Q: What is the target, and where does the binder sit on it?

A: It is a bacterial protein containing a co-chaperone DjlA N-terminal domain. The site combines helices and loops, and a 93-residue minibinder meets it mainly with its second and third helices.

Q: Here is the target sequence: MSGESQEKSSASFDRETYVKMLIAIARADKENGPPEYRFIRKQAIQMGVNYEKVLRETDPNFDIGTHKVSRLTAMRVLKDAIMIASMDGNFTLPEKQKIYTYAERLDIPRTDVDTLEVLVGELKALDERWKDLVAGHTDE

And here is the starting binder: GKEKIKRQIKRIIRRIDRYIRRIKRRLKKLPKEGNAKLFEQFRRLREHVNFQKLNLRKALKNNKSEEKLQQHKQHFQELLKQAKELLAAVKAA

Modelled complex:
Amino acid sequence: MSGESQEKSSASFDRETYVKMLIAIARADKENGPPEYRFIRKQAIQMGVNYEKVLRETDPNFDIGTHKVSRLTAMRVLKDAIMIASMDGNFTLPEKQKIYTYAERLDIPRTDVDTLEVLVGELKALDERWKDLVAGHTDE
Amino acid sequence: GKEKIKRQIKRIIRRIDRYIRRIKRRLKKLPKEGNAKLFEQFRRLREHVNFQKLNLRKALKNNKSEEKLQQHKQHFQELLKQAKELLAAVKAA
């Protein structure tokens, strides 16, 4: 009786684990640098998570696959992993395959990853339109 | 060198864009009722292509290596394959 109901409470967003997982994902790619870590810090601040503390305390060998997280937490991790991977123009098939590997370890199907890729692309296209407006590209 | 790969990518993108136009033209002749999957596949293809065009622009701006440009080429080749498959599916509808 209690098992199924108790596990439903774990469906909530786990802010600290989310930050730990993004740090672990970022560390796994040595090409990541200050811009990628600044992105993660910004997310942590918005969520009330002490980024500097979590960064210091996250084991360099932290394994995202050993932590059970809600679908909400897993999907937010994967969305932002795609955001990070695409910041520098390096989002190609190898990077996409890494995202699929993370998704498998988080029990998220590849079809959801493909949907997240669409979402990230739309978010970035919207940001580009905002930048164009601010720069005065209204003299068309 | 890099200029050859850039030209190859541009050719692949032009082919993708031609397939997209052909798919769009054929979809206009189909009702959305009964073909929702094809319309959704088309929307997703367009968004993935747009996303990879943005990624390519950033890679060129950042002067990425020949190896990285080859990875972009392979990605656009996969998108071209998906466009060909979608056109075939729309033609069969």

How are its mutants judged?

A: Each is built on the best design so far, the incumbent, and compared with it. All structures and binding changes are computed, not measured.

Q: What happens with Lys68 to Ser, in the binder's third helix?

A: The mutant is predicted to bind much more weakly. Lys68 forms salt bridges with the target's Glu31 and Glu95, which a short, neutral serine cannot do. Their loss may be the cause, but the mutant has no reliably modelled position on the target.

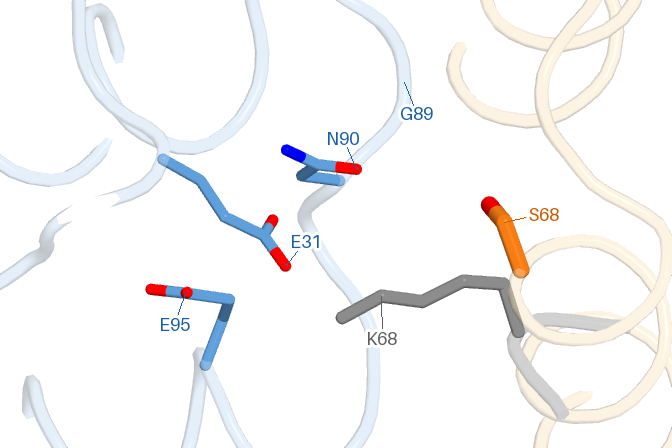
Binder Lys68 to Ser, with the old side chain gray, the new one orange, and target Glu31, Gly89, Asn90 and Glu95 blue. Only one of the repeated predictions is pictured each time, with dashes for its possible hydrogen bonds; the text goes by what most predictions agree on, which may be fewer bonds.

Q: And Gln71 to Gly, in the same helix?

A: This one is predicted to bind much more tightly and becomes the incumbent. Glutamine hydrogen-bonds to target Thr92 and rests against it and Pro94. Glycine instead makes a backbone-to-backbone hydrogen bond with target Leu93, suggesting that removing the side chain lets the helix approach more closely. Binder Gln74 now reaches Leu93, while binder His75 loses its hydrogen bond there and gains contact with target Lys96.

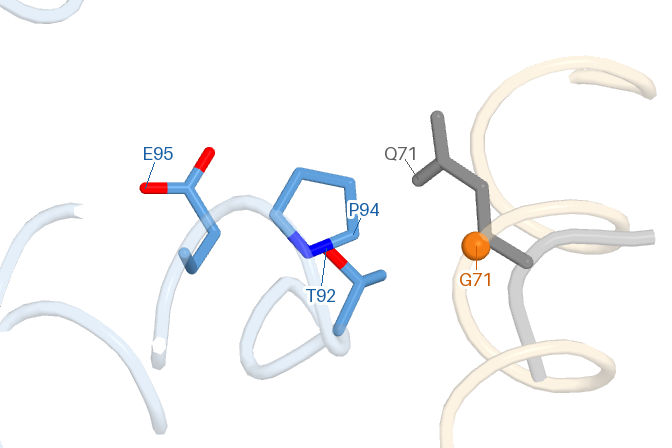
Binder Gln71 to Gly, with target Thr92, Pro94 and Glu95.

Q: What about Ala59 to Trp, in the second helix?

A: It is predicted to bind more weakly. Alanine sits against target Gly89, whereas tryptophan only grazes Asp88 and Gly89, and two hydrogen bonds elsewhere disappear. This loop seems to offer no pocket for a large ring.

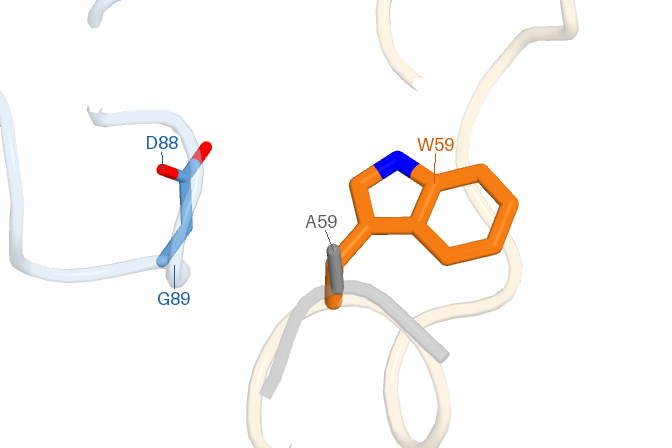
Binder Ala59 to Trp, with target Asp88 and Gly89.

Q: How does Gln52 to Arg, also in the second helix, fare?

A: The arginine mutant is predicted to bind far more weakly. Glutamine only brushes target Phe91 and Glu117, and the mutant cannot be placed with confidence, so the contacts leave the loss unexplained.

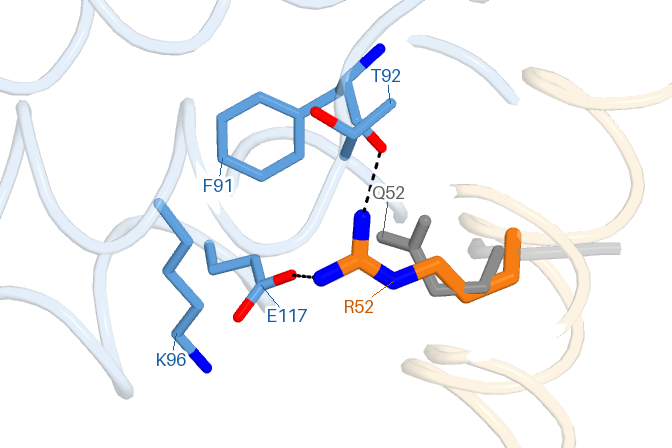
Binder Gln52 to Arg, with target Phe91, Thr92, Lys96 and Glu117.

Q: And next door, Phe51 to Leu?

A: That mutant is also predicted to bind much more weakly. The ring lies across target Ser86, Phe91, Glu117, Val120 and Gly121. Leucine is hydrophobic too, but probably cannot cover so broad a patch, though there is no dependable complex to inspect.

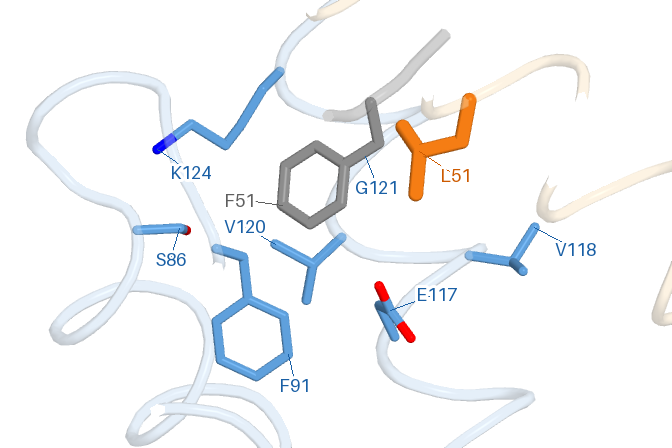
Binder Phe51 to Leu, with target residues including Ser86, Phe91, Val120 and Gly121.

Q: What does Glu47 to Tyr do, a turn earlier?

A: With tyrosine, the design is predicted to bind more weakly. Glutamate touches target Val118 but puts its negative charge near target Glu122. Tyrosine removes that repulsion and contacts both, yet binder Leu54 parts from target Lys124 and Glu128. The bulky ring may shift the helix.

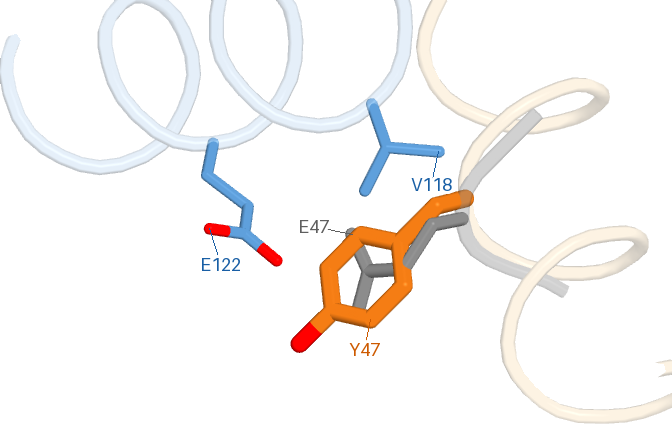
Binder Glu47 to Tyr, with target Val118 and Glu122.

Q: And Glu47 to Ile?

A: This mutant is predicted to bind more tightly, so Ile47 joins Gly71 in the incumbent. Isoleucine also removes the charge, and it meets target Gly121 as well as Val118 and Glu122 without costing binder Leu54 its contacts. A compact nonpolar group appears to suit this helical surface.

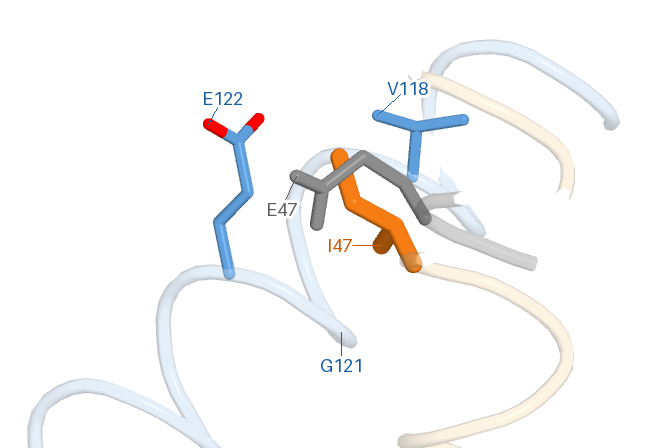
Binder Glu47 to Ile, with target Val118, Gly121 and Glu122.

Q: Back in the third helix, what about Gly71 to Tyr?

A: It is predicted to bind more weakly. Tyrosine leans on target Thr92 and Pro94, much as glutamine does, while target Leu93 loses both the backbone hydrogen bond and its contact with binder Gln74. The ring plausibly holds the helix away.

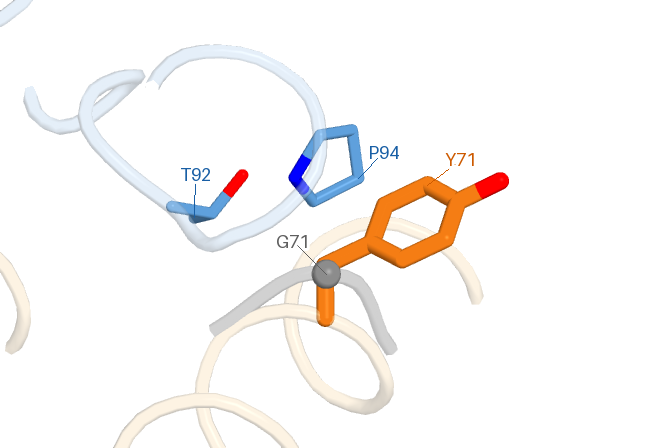
Binder Gly71 to Tyr, with target Thr92 and Pro94.

Q: And Glu78 to Val, further along that helix?

A: Predicted binding is about the same, so the incumbent keeps Glu78. The glutamate has no consistent target contact, while valine reaches target Leu93. That added contact brings no evident benefit.

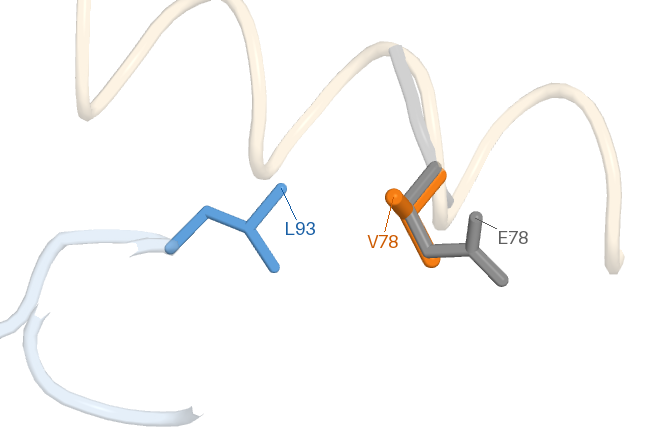
Binder Glu78 to Val, with target Leu93.

Q: What happens with Gly71 to Ser?

A: The serine mutant is predicted to bind more weakly. It touches target Thr92 but lacks glycine's backbone bond to Leu93. Even a small side chain seems to obstruct the close approach.

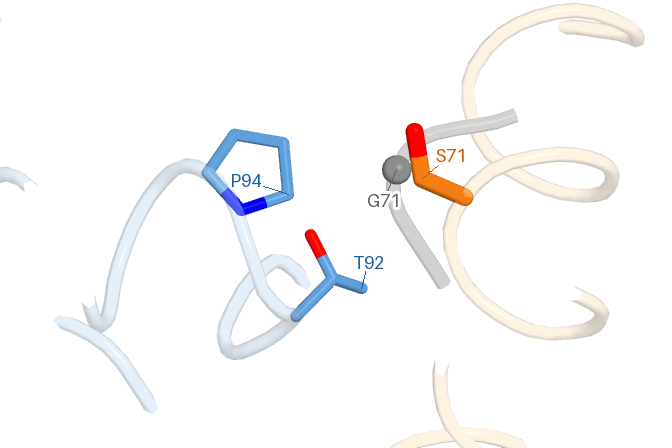
Binder Gly71 to Ser, with target Thr92 and Pro94.

Q: How about Ile47 to Val, in the second helix?

A: It is predicted to bind about as tightly, and Ile47 stays. Valine meets the same target residues, Val118, Gly121 and Glu122, so isoleucine's extra carbon appears dispensable.

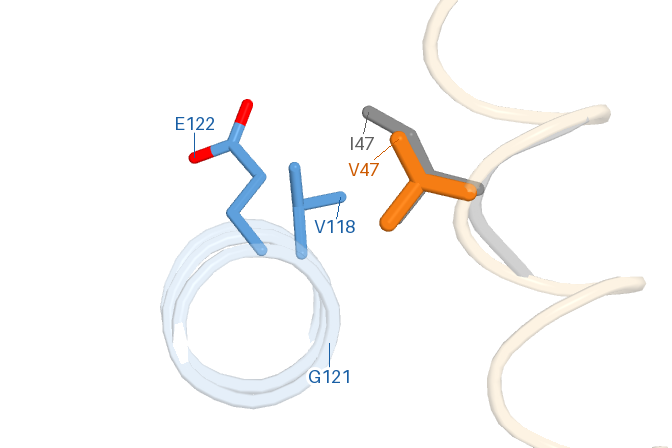
Binder Ile47 to Val, with target Val118, Gly121 and Glu122.

Q: And His75 to Ile, in the third helix?

A: With this replacement, the design is predicted to bind far more weakly. Histidine spans target Phe91, Thr92, Leu93 and Lys96, while isoleucine keeps only Thr92 and Leu93. Binder Phe51 also loses touch with target Ile82. A flat, polar ring may fit here better than a branched hydrocarbon.

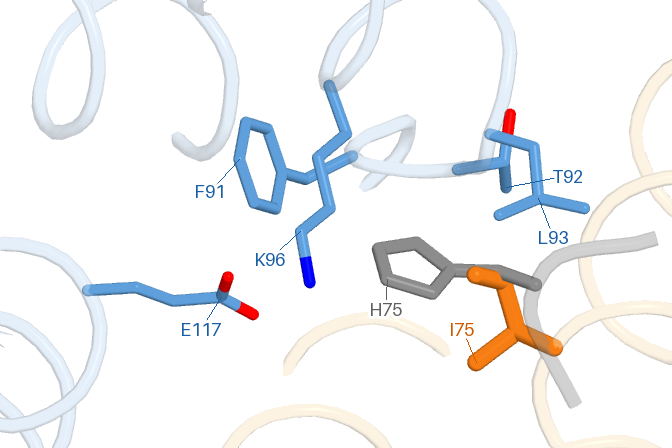
Binder His75 to Ile, with target Phe91, Thr92, Leu93, Lys96 and Glu117.

Q: What does Asn55 to Phe do, in the second helix?

A: The mutant is predicted to bind much more weakly. Asparagine lies against target Ser86, where a phenyl ring may lack room. That is tentative, since no trustworthy arrangement emerges for the mutant.

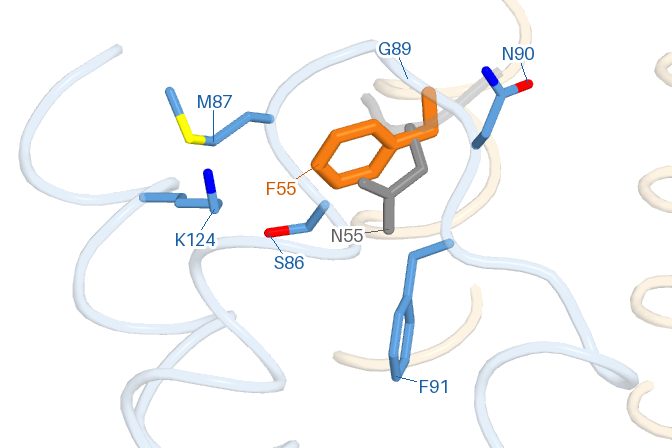
Binder Asn55 to Phe, with target residues including Ser86, Gly89 and Phe91.

Q: And Gly71 to Lys?

A: It is predicted to bind far more weakly. Lysine trades the backbone bond with target Leu93 for contact with Thr92 and Pro94. As with glutamine, tyrosine and serine, the side chain seems to act as a spacer.

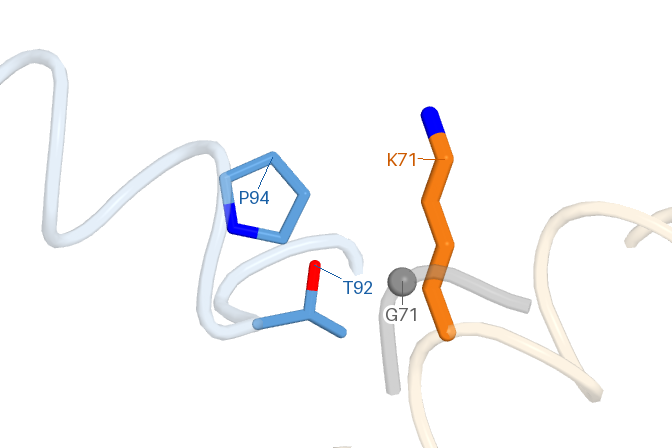
Binder Gly71 to Lys, with target Thr92 and Pro94.

Q: What about Gln52 to Trp?

A: This mutant is predicted to bind much more weakly. Tryptophan makes fuller contact than glutamine, lying against target Phe91, Thr92 and Glu117 and hydrogen-bonding to the last. However, binder Phe51, Asn55 and Asn62 lose interactions with target Ile82, Ser86 and Asp88, respectively. Taken with arginine, this suggests that bulk here unsettles the wider interface.

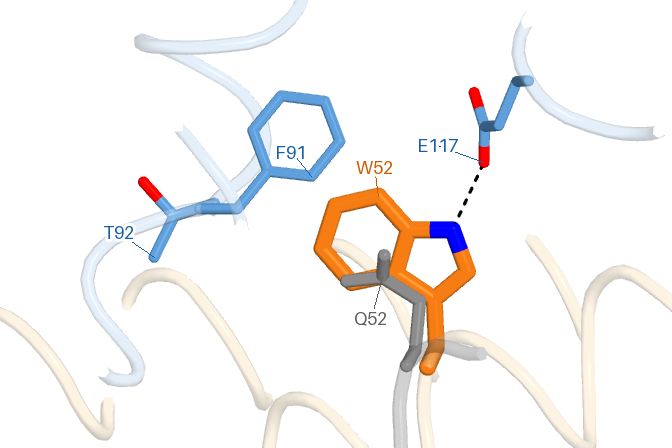
Binder Gln52 to Trp, with target Phe91, Thr92 and Glu117.

Q: How does His72 to Phe fare, in the third helix?

A: It is predicted to bind more weakly. Histidine touches target Thr92 and hydrogen-bonds to the backbone of Gly89. Phenylalanine contacts both, plus Phe91, but its ring cannot make that bond, and binder Gly71 loses its bond to target Leu93. Extra packing apparently fails to compensate.

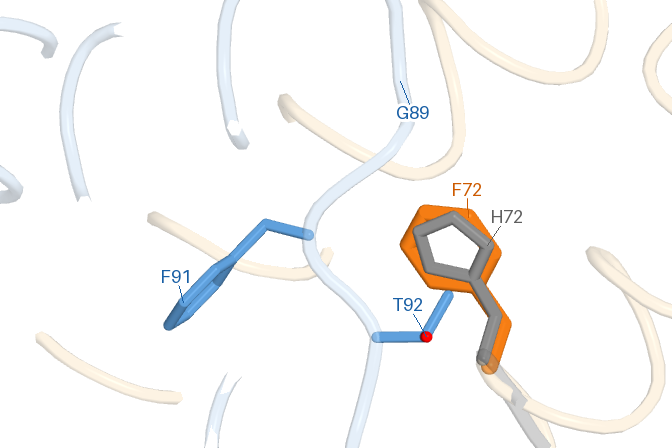
Binder His72 to Phe, with target Gly89, Phe91 and Thr92.

Q: What does Lys68 to Ser do on the present incumbent?

A: Here predicted binding is essentially unchanged, and Lys68 stays. Lysine forms a salt bridge with target Asp29 and touches Glu31, while serine only skims target Asn90 and Thr92. The same replacement costs the starting design heavily, so with Gly71 and Ile47 present, the interface seems to rely less on this charge.

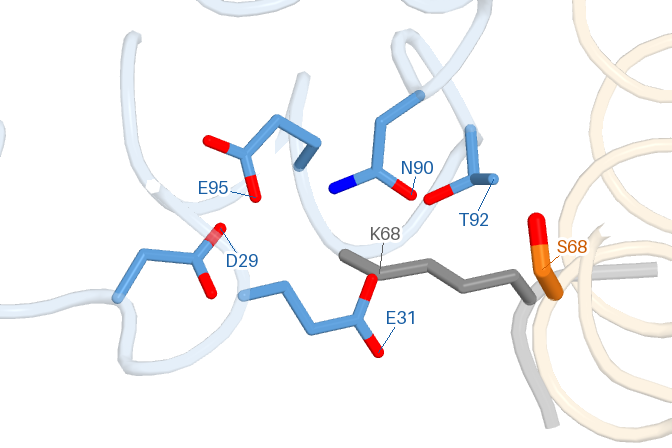
Binder Lys68 to Ser, with target Asp29, Glu31, Asn90, Thr92 and Glu95.

Q: And His48 to Leu, in the second helix?

A: The leucine mutant is predicted to bind more tightly and becomes the incumbent. Both side chains rest on target Glu117 and Val118, but leucine gives up histidine's hydrogen bond to Glu117. It may better match the valine and the glutamate's nonpolar stem, though no new contact accounts for the gain.

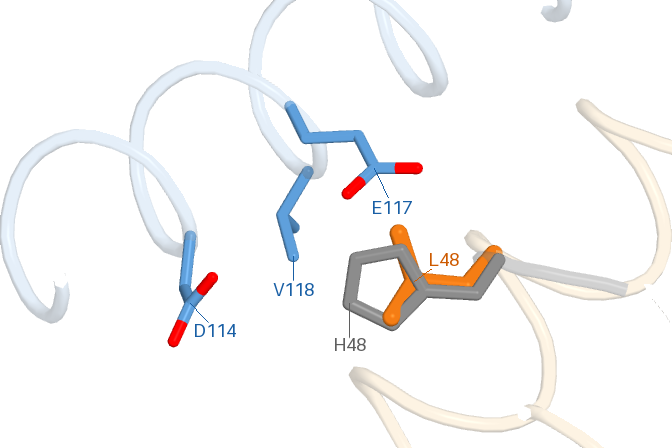
Binder His48 to Leu, with target Asp114, Glu117 and Val118.

Q: Which design is best overall?

A: The one combining Glu47 to Ile, His48 to Leu and Gln71 to Gly. It is predicted to bind much more tightly than the start, with a confidently modelled interface.

Its sequence is: GKEKIKRQIKRIIRRIDRYIRRIKRRLKKLPKEGNAKLFEQFRRLRILVNFQKLNLRKALKNNKSEEKLQGHKQHFQELLKQAKELLAAVKAA

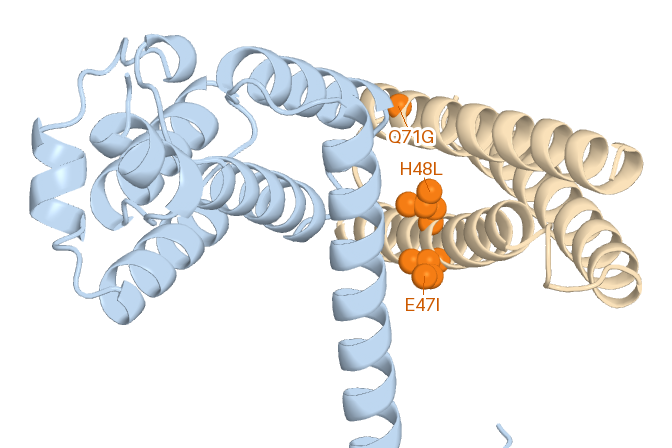
The whole final complex, with the target pale blue, the binder pale orange, and side chains that differ from the start as orange spheres.

Q: So what does this target want from a binder?

A: On the binder's second helix, the predictions favor phenylalanine at 51, over the patch around target Phe91 and Val120. Beside it they favor isoleucine or valine at 47 and leucine at 48, both against target Val118. On the third helix, they favor glycine at 71 and histidine at 72 for hydrogen bonds to the target's backbone, and histidine at 75 for broad contact. Lysine at 68 suits the nearby acidic target residues, though its importance depends on the rest of the interface.

The predictions argue against a side chain at binder position 71, tyrosine at 47, and bulky replacements at 52, 55 or 59. A larger residue can gain contacts of its own while costing others across the interface.